Fitting a nanobody to a Schlafen AlbA-2 domain-containing protein

A glutamate stands on a helix near the amino terminus of a Schlafen AlbA-2 domain-containing protein, offering a charged group among hydrophobic neighbors. This protein is the target, and the binder is a nanobody. All structures and binding effects described here are computed, not measured.

Target sequence: MNIFQMEKKMPALIKELIQLNEGKTLEFKRDLSSPKNFLKTLVAFANSAGGRLVFGVEDKTQAIVGIENPLDEEERLCNIISDSIEPRLVPNIEMTTIEEKTLFIVEVF

Starting nanobody: EVQLVESGGGLVQAGESLRLSCAASGSISNYLAVGWYRQPPGKQREGVAAIAISGRIDYAESVKGRFAISKANAKNTVYLQMNSLRPEDTAVYYCKVSRILNSYWGQGTQVTVSS

This is the structural model for those sequences.
Amino acid sequence: MNIFQMEKKMPALIKELIQLNEGKTLEFKRDLSSPKNFLKTLVAFANSAGGRLVFGVEDKTQAIVGIENPLDEEERLCNIISDSIEPRLVPNIEMTTIEEKTLFIVEVF
Amino acid sequence: EVQLVESGGGLVQAGESLRLSCAASGSISNYLAVGWYRQPPGKQREGVAAIAISGRIDYAESVKGRFAISKANAKNTVYLQMNSLRPEDTAVYYCKVSRILNSYWGQGTQVTVSS
Repeated sequence: MNIFQMEKKMPALIKELIQLNEGKTLEFKRDLSSPKNFLKTLVAFANSAGGRLVFGVEDKTQAIVGIENPLDEEERLCNIISDSIEPRLVPNIEMTTIEEKTLFIVEVF
Repeated sequence: EVQLVESGGGLVQAGESLRLSCAASGSISNYLAVGWYRQPPGKQREGVAAIAISGRIDYAESVKGRFAISKANAKNTVYLQMNSLRPEDTAVYYCKVSRILNSYWGQGTQVTVSS
């Protein structure tokens, strides 16, 4: 897919993947550096109608920074969630790659 | 929000060159893509040249080898060097910056190439 096709289709594809409503059901995080903060978000989703947390995007600017070492960071994310949330929370975690930048989409129902 | 202001358009003869500039009000370094589109008279807007965040560059087939896109991230500016211009390159040229959820367009600059 060339850049013009990507630009035309990408906002709709991303909206479809994350069912976009900024705030209550969707949050962005740059990376996994603040486990305390994103764990609070996931617990809040679990205690409500659910939501989606997208890693690899800067919250204020929507800059696409991506996750470095995505396989290692996915394992780390899974371990943090498993070790830190009681009762156990098992979110749906998907990887997607946009222009060589890998994002994690974490869903809690 | 990002504001985009194009400049450098004008009237030129076939075979001549123009350089378009697009000044952005904010950083363009981490957006999904930056690029140039054009709308010829009576036609739909079409892609001309773009740089993706990965550094990948694409051109419309009709401009390959004649146009070159570049950017200066320190100046928040995107350029389009247009060489060997042809009458069919006549259009309003628009700068576009794409984010993950939305995009921003400039107001456009007219390029007219006479024979």

Numbering runs sequentially along each chain, without an antibody scheme. The glutamate is the target's Glu7, which accepts hydrogen bonds from the binder's Tyr37 and Ser98. The binder's CDR2 loop covers target Ile3 and Glu99, while CDR1 and CDR3 meet target Ile64. Each design below alters the current lead, initially this nanobody, and is compared with it.

The first design swaps asparagine 30 to tyrosine in CDR1, and isoleucine 100 to phenylalanine and leucine 101 to valine in CDR3. It is predicted to bind better and becomes the current lead. The binder shifts, leaving target Ile64. Its Tyr30 rests on target Phe109, its Phe100 lies against target Ile14, Glu94, Ile105 and Glu107, and position 101 gives up target Phe28 to graze Met10. The binder's Leu32 finds a hydrophobic seat at target Leu13 and Leu17. No single swap can take the credit.

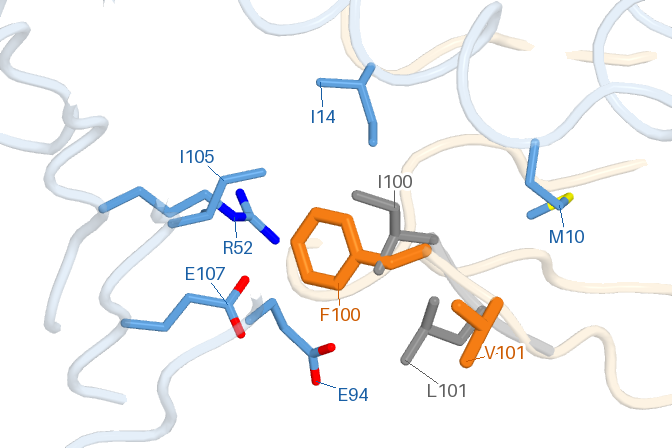
Isoleucine 100 to phenylalanine and leucine 101 to valine near target Met10, Ile14 and Ile105, with old side chains gray, new ones orange and target residues blue. The close-ups each come from a single predicted structure, whose polar contacts are dashed; only those that persist from model to model count as bonds in the text.

Swapping arginine 99 to lysine in CDR3 is strongly disfavored by the calculation. The arginine forms salt bridges with target Glu94 and Glu107, despite the like charge of target Arg52 nearby. Lysine keeps the charge but yields no reliable pose, suggesting that arginine's reach and broad guanidinium group matter.

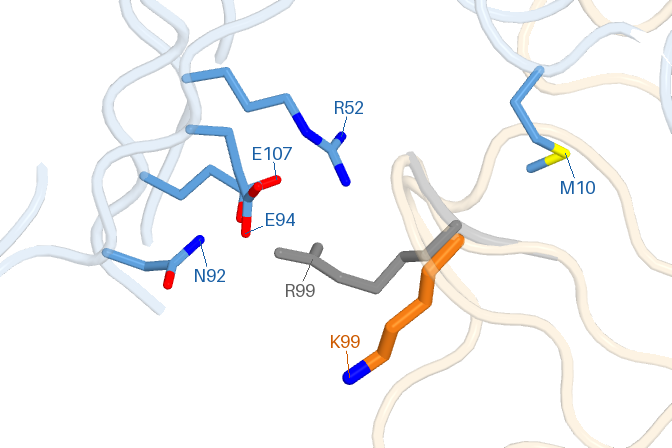
Arginine 99 to lysine, laid onto the earlier pose beside target Arg52, Glu94 and Glu107.

With arginine 56 to threonine in CDR2, the binder is predicted to bind much worse. The arginine hydrogen-bonds to the backbone of target Met1. Threonine is probably too short to do so, and the variant cannot be placed with confidence.

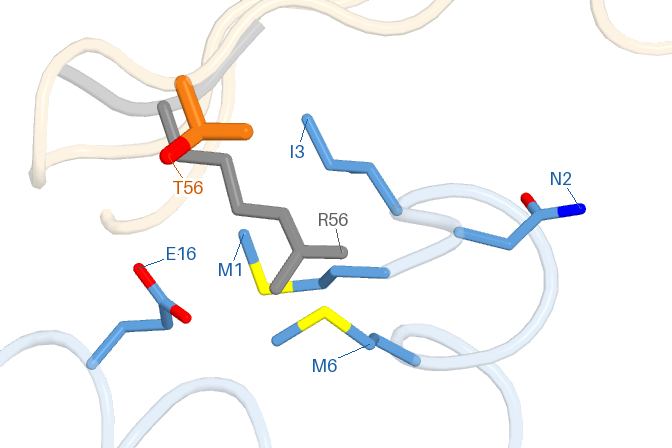
Arginine 56 to threonine near target Met1, Asn2 and Ile3.

The next design combines serine 54 to glycine, serine 98 to glycine and phenylalanine 100 to isoleucine, and is heavily disfavored by the calculation. The glycines remove hydroxyls that bond to target Glu16 and Glu7, respectively, and may loosen their loops. No dependable pose emerges, and this design alone cannot apportion the loss.

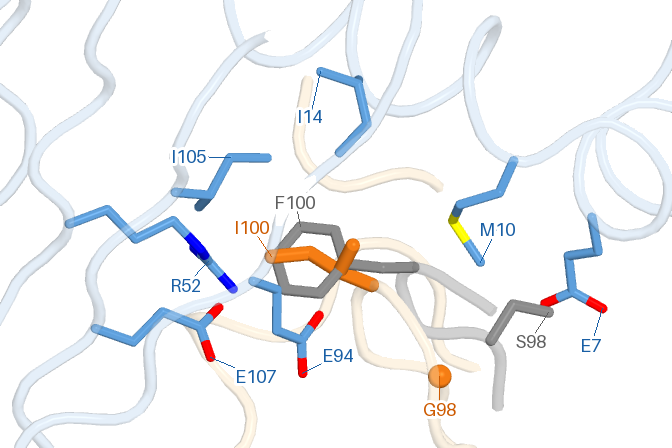
Phenylalanine 100 to isoleucine and serine 98 to glycine near target Glu7, Ile14 and Ile105.

Arginine 56 to valine is predicted to bind far worse. A valine side chain cannot donate the hydrogen bond to target Met1, and the binder's placement becomes uncertain.

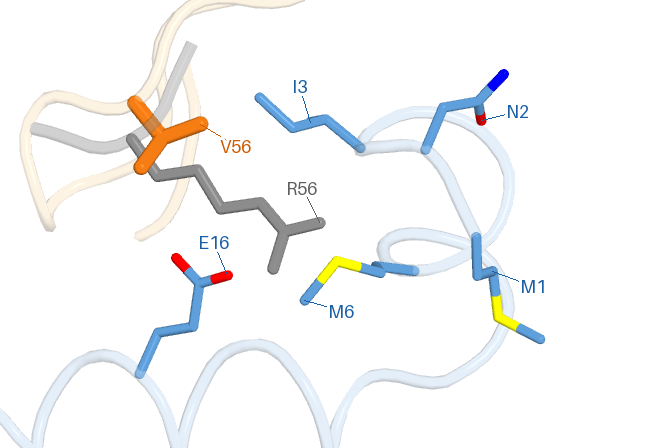
Arginine 56 to valine near target Met1, Ile3 and Met6.

Together, serine 29 to arginine, leucine 32 to phenylalanine and serine 98 to leucine are disfavored by the calculation. The pose shifts, and binder position 29 loses its backbone hydrogen bond to target Arg52. The new phenylalanine leaves target Leu13 and Ile14 for Leu20, Asn21 and Arg52, keeping Leu17. The new leucine touches target Glu7 but cannot hydrogen-bond to it, and the binder's Ser54 loses its bond to target Glu16. These polar losses may outweigh the fresh packing.

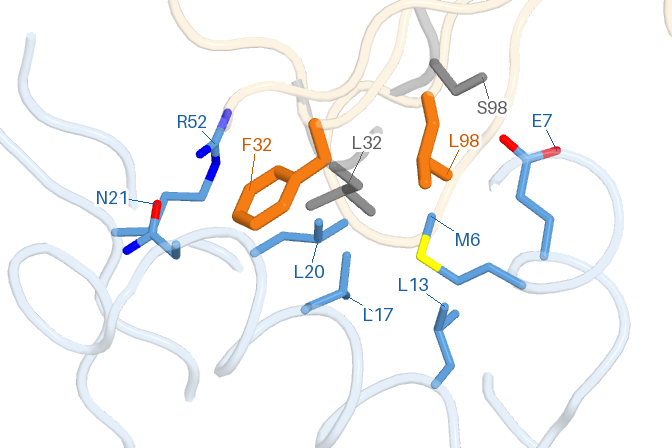
Leucine 32 to phenylalanine and serine 98 to leucine among target Glu7, Leu17, Leu20 and Arg52.

A design carrying leucine 32 to phenylalanine, serine 54 to threonine and phenylalanine 100 to leucine is predicted to bind much worse. The swaps reshape side chains facing target Leu13, Glu16 and Ile105, respectively. Each keeps its chemical class, so shape may be the difficulty, but there is no trustworthy pose to show where.

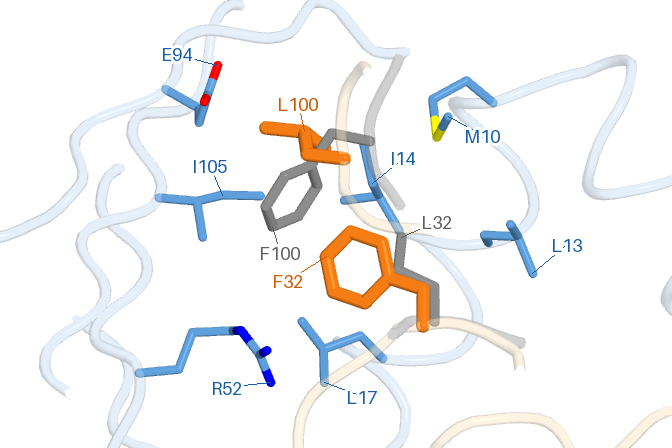
Phenylalanine 100 to leucine and leucine 32 to phenylalanine near target Leu13, Leu17 and Ile105.

Serine 54 to proline, in CDR2, is strongly disfavored by the calculation. Proline removes the hydroxyl that suits target Glu16 and constrains the backbone. Either effect could explain why the binder finds no settled position.

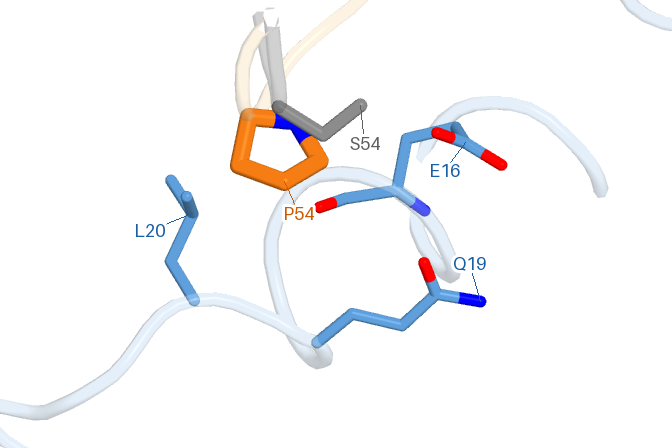
Serine 54 to proline, laid onto the earlier pose beside target Glu16, Gln19 and Leu20.

Combining leucine 32 to asparagine, isoleucine 57 to leucine and tyrosine 59 to proline gives a design predicted to bind far worse. Its pose is unresolved. A polar amide is a poor match for target Leu13, Ile14 and Leu17. The other two positions only brush target Ile3 and Phe4, though proline could distort the binder's strand, so the cause remains open.

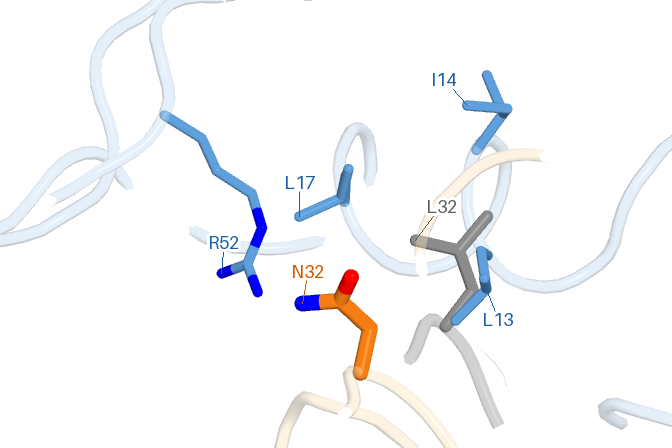
Leucine 32 to asparagine near target Leu13, Ile14 and Leu17.

Isoleucine 53 to phenylalanine, in CDR2, is predicted to bind worse. The isoleucine nestles against target Glu16 and Leu17. The ring gives no convincing pose, perhaps because it fits this helix surface less well than a compact side chain.

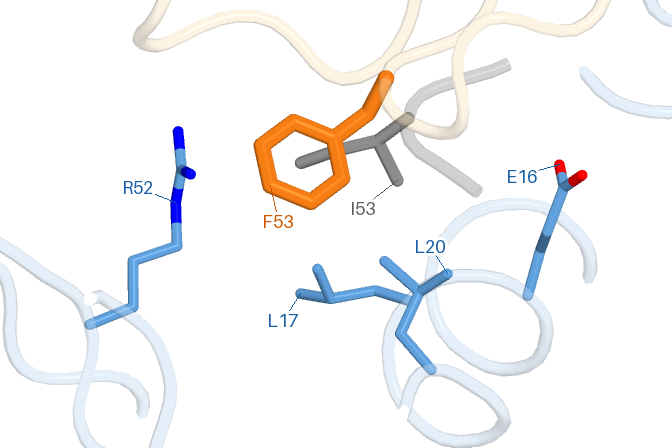
Isoleucine 53 to phenylalanine near target Glu16, Leu17 and Leu20.

On its own, phenylalanine 100 to isoleucine is favored by the calculation, and this design becomes the current lead. The isoleucine lets go of target Ile14 but keeps Glu94, Ile105 and Glu107. The binder's Ile53 now reaches target Leu20 and its Val101 meets target Glu94, while its Ser98 packs less against target Glu7. The smaller side chain may let the loops settle more closely. In hindsight, the glycines probably caused the earlier loss involving this swap.

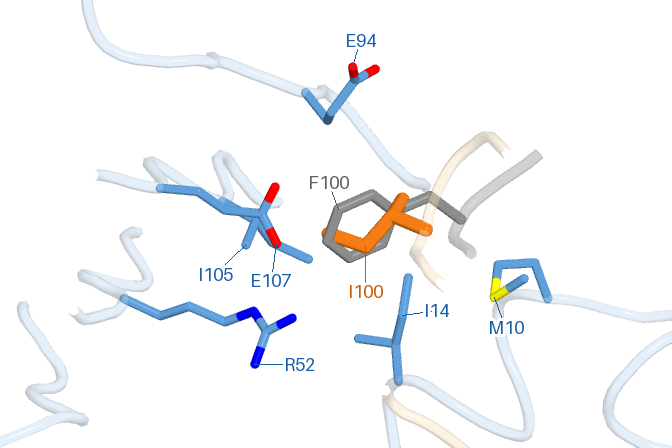
Phenylalanine 100 to isoleucine near target Ile14, Glu94, Ile105 and Glu107.

The calculation disfavors isoleucine 51 to leucine in CDR2. Both side chains make only glancing contact with target Ile3, so the contacts do not explain the result.

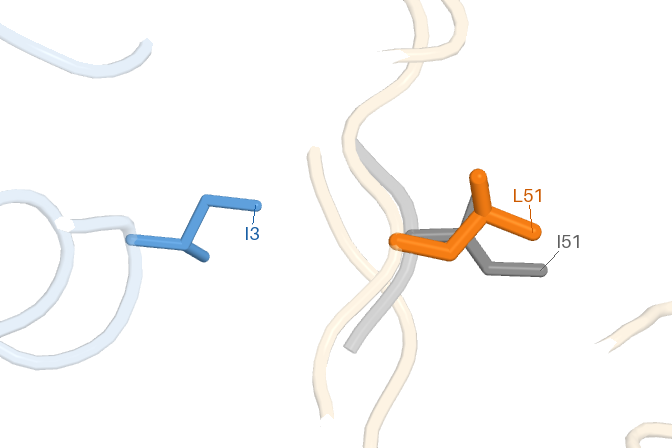
Isoleucine 51 to leucine beside target Ile3.

Serine 54 to aspartate is predicted to bind much worse. It replaces a hydrogen-bond donor with a negative charge beside target Glu16, and no firm pose is found. Repulsion may contribute, but the proline result suggests that losing the serine is itself costly.

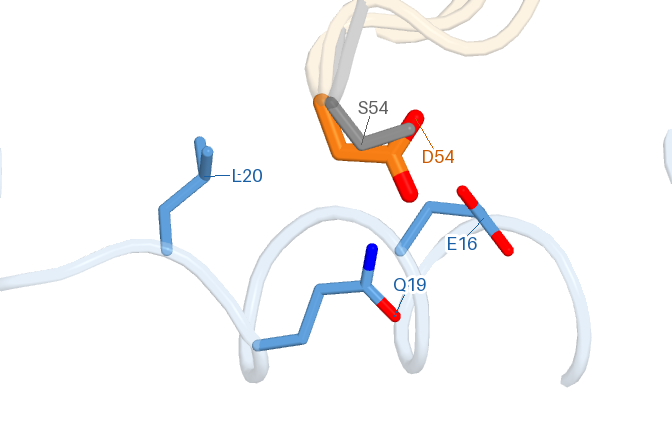
Serine 54 to aspartate, laid onto the earlier pose beside target Glu16 and Gln19.

Isoleucine 53 to arginine is heavily disfavored by the calculation. Although target Glu16 offers an opposite charge, the isoleucine also covers target Leu17 and Leu20. As with phenylalanine, the pose is uncertain, which suggests a need for compact hydrophobic packing.

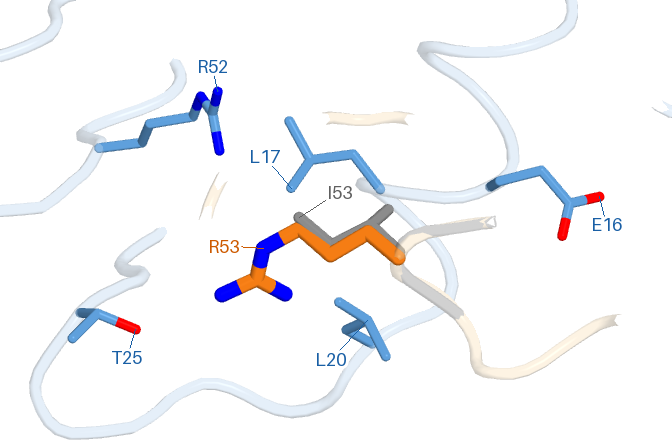
Isoleucine 53 to arginine, laid onto the earlier pose near target Glu16, Leu17, Leu20 and Arg52.

With leucine 32 to phenylalanine, alanine 52 to tyrosine and valine 101 to leucine, the binder is predicted to bind far worse. All three enlarge side chains already in contact, including the small alanine against target Ile3 and Glu16. Crowding is plausible, but without a credible pose it cannot be assigned to one swap.

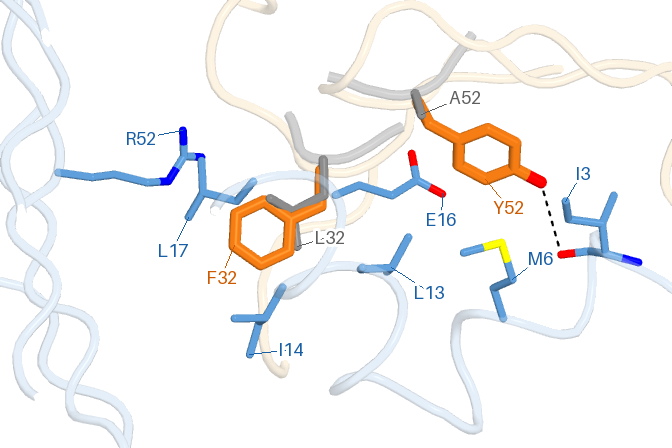
Leucine 32 to phenylalanine and alanine 52 to tyrosine near target Ile3, Leu13, Glu16 and Leu17.

Arginine 99 to leucine is predicted to bind worse. The salt bridge with target Glu107 disappears, and the leucine lands on target Gln62. The binder slides toward its starting position, its Tyr30 leaving target Arg52 and Phe109 for Ala63, Ile64 and Val65. Taken with the lysine result, this suggests that arginine specifically holds the current lead's pose.

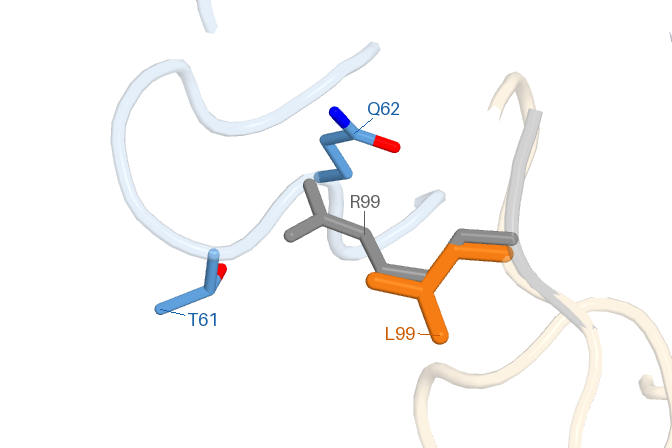
Arginine 99 to leucine near target Thr61 and Gln62, with the old binder laid onto the new pose.

The calculation favors tyrosine 30 to phenylalanine, which becomes the current lead. The ring stays on target Phe109 and the backbone still bonds to target Arg52, but the hydrogen bond and packing with target Ala49 are lost. The binder's Arg99 is no longer close to target Arg52. Reduced repulsion may help, though the contacts do not fully explain the gain.

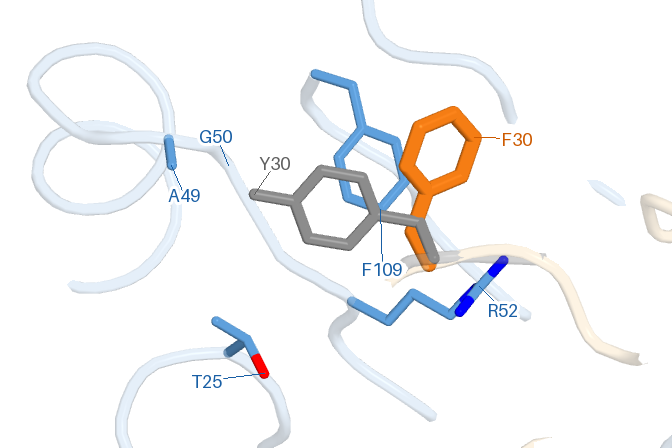
Tyrosine 30 to phenylalanine near target Ala49, Arg52 and Phe109.

Arginine 56 to tyrosine is predicted to bind much worse. The ring lies against target Ile3, and the binder's Ala33 gains contact with target Glu7, but the hydrogen bond to target Met1 is gone. With threonine and valine also disfavored, a long, flexible donor appears important here.

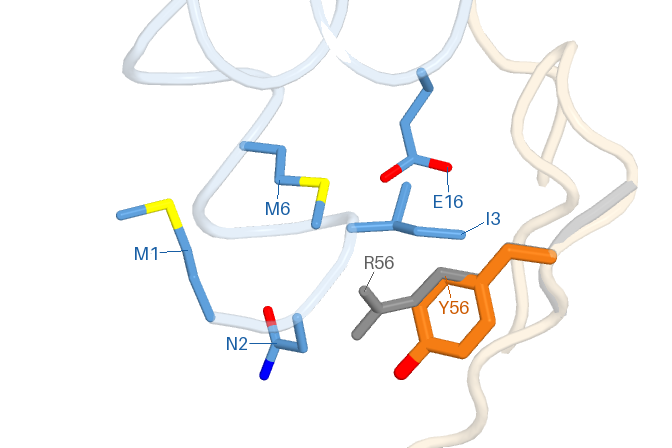
Arginine 56 to tyrosine near target Met1, Asn2 and Ile3.

The best design overall is the one produced by tyrosine 30 to phenylalanine. It differs from the start only by asparagine 30 to phenylalanine and leucine 101 to valine, position 100 having returned to isoleucine. It is predicted to bind far better than the start, with moderate confidence in the modelled interface.

Final nanobody: EVQLVESGGGLVQAGESLRLSCAASGSISFYLAVGWYRQPPGKQREGVAAIAISGRIDYAESVKGRFAISKANAKNTVYLQMNSLRPEDTAVYYCKVSRIVNSYWGQGTQVTVSS

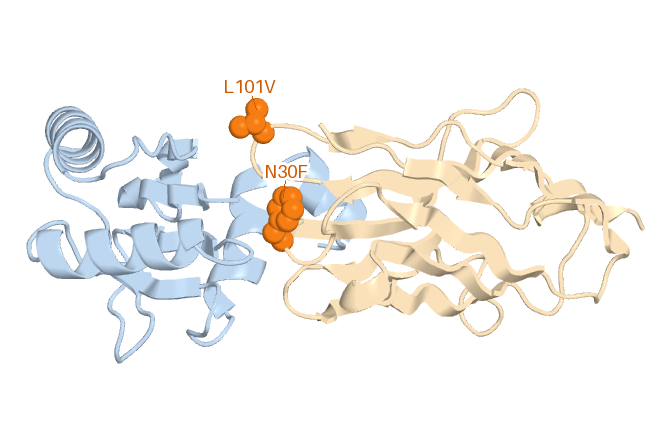
The final complex, with the target pale blue, the binder pale orange and side chains that differ from the start as orange spheres.

For this target, the predictions favor compact hydrophobic side chains surrounded by well-placed polar groups. The binder's Leu32 and Ile53 cover target Leu13, Leu17 and Leu20, its Ile100 rests on target Ile105 beside the small Val101, and its Phe30 meets target Phe109. Its Ser54 supplies a hydroxyl to target Glu16, while its Arg56 reaches the backbone of target Met1 and its Arg99 pairs with target Glu107. Target Glu7 takes hydrogen bonds from the binder's Tyr37 and Ser98 and a salt bridge from its Lys96, though none of these is tested alone.

The predictions disfavor replacing either arginine, even with lysine at binder position 99, and disfavor proline or aspartate at 54, phenylalanine or arginine at 53, and leucine at 51. Bulkier or polar residues at 32 also fare poorly, but only in combination with other swaps. The one hydrophobic seat where the predictions end up favoring a ring is position 30, preferably without a hydroxyl.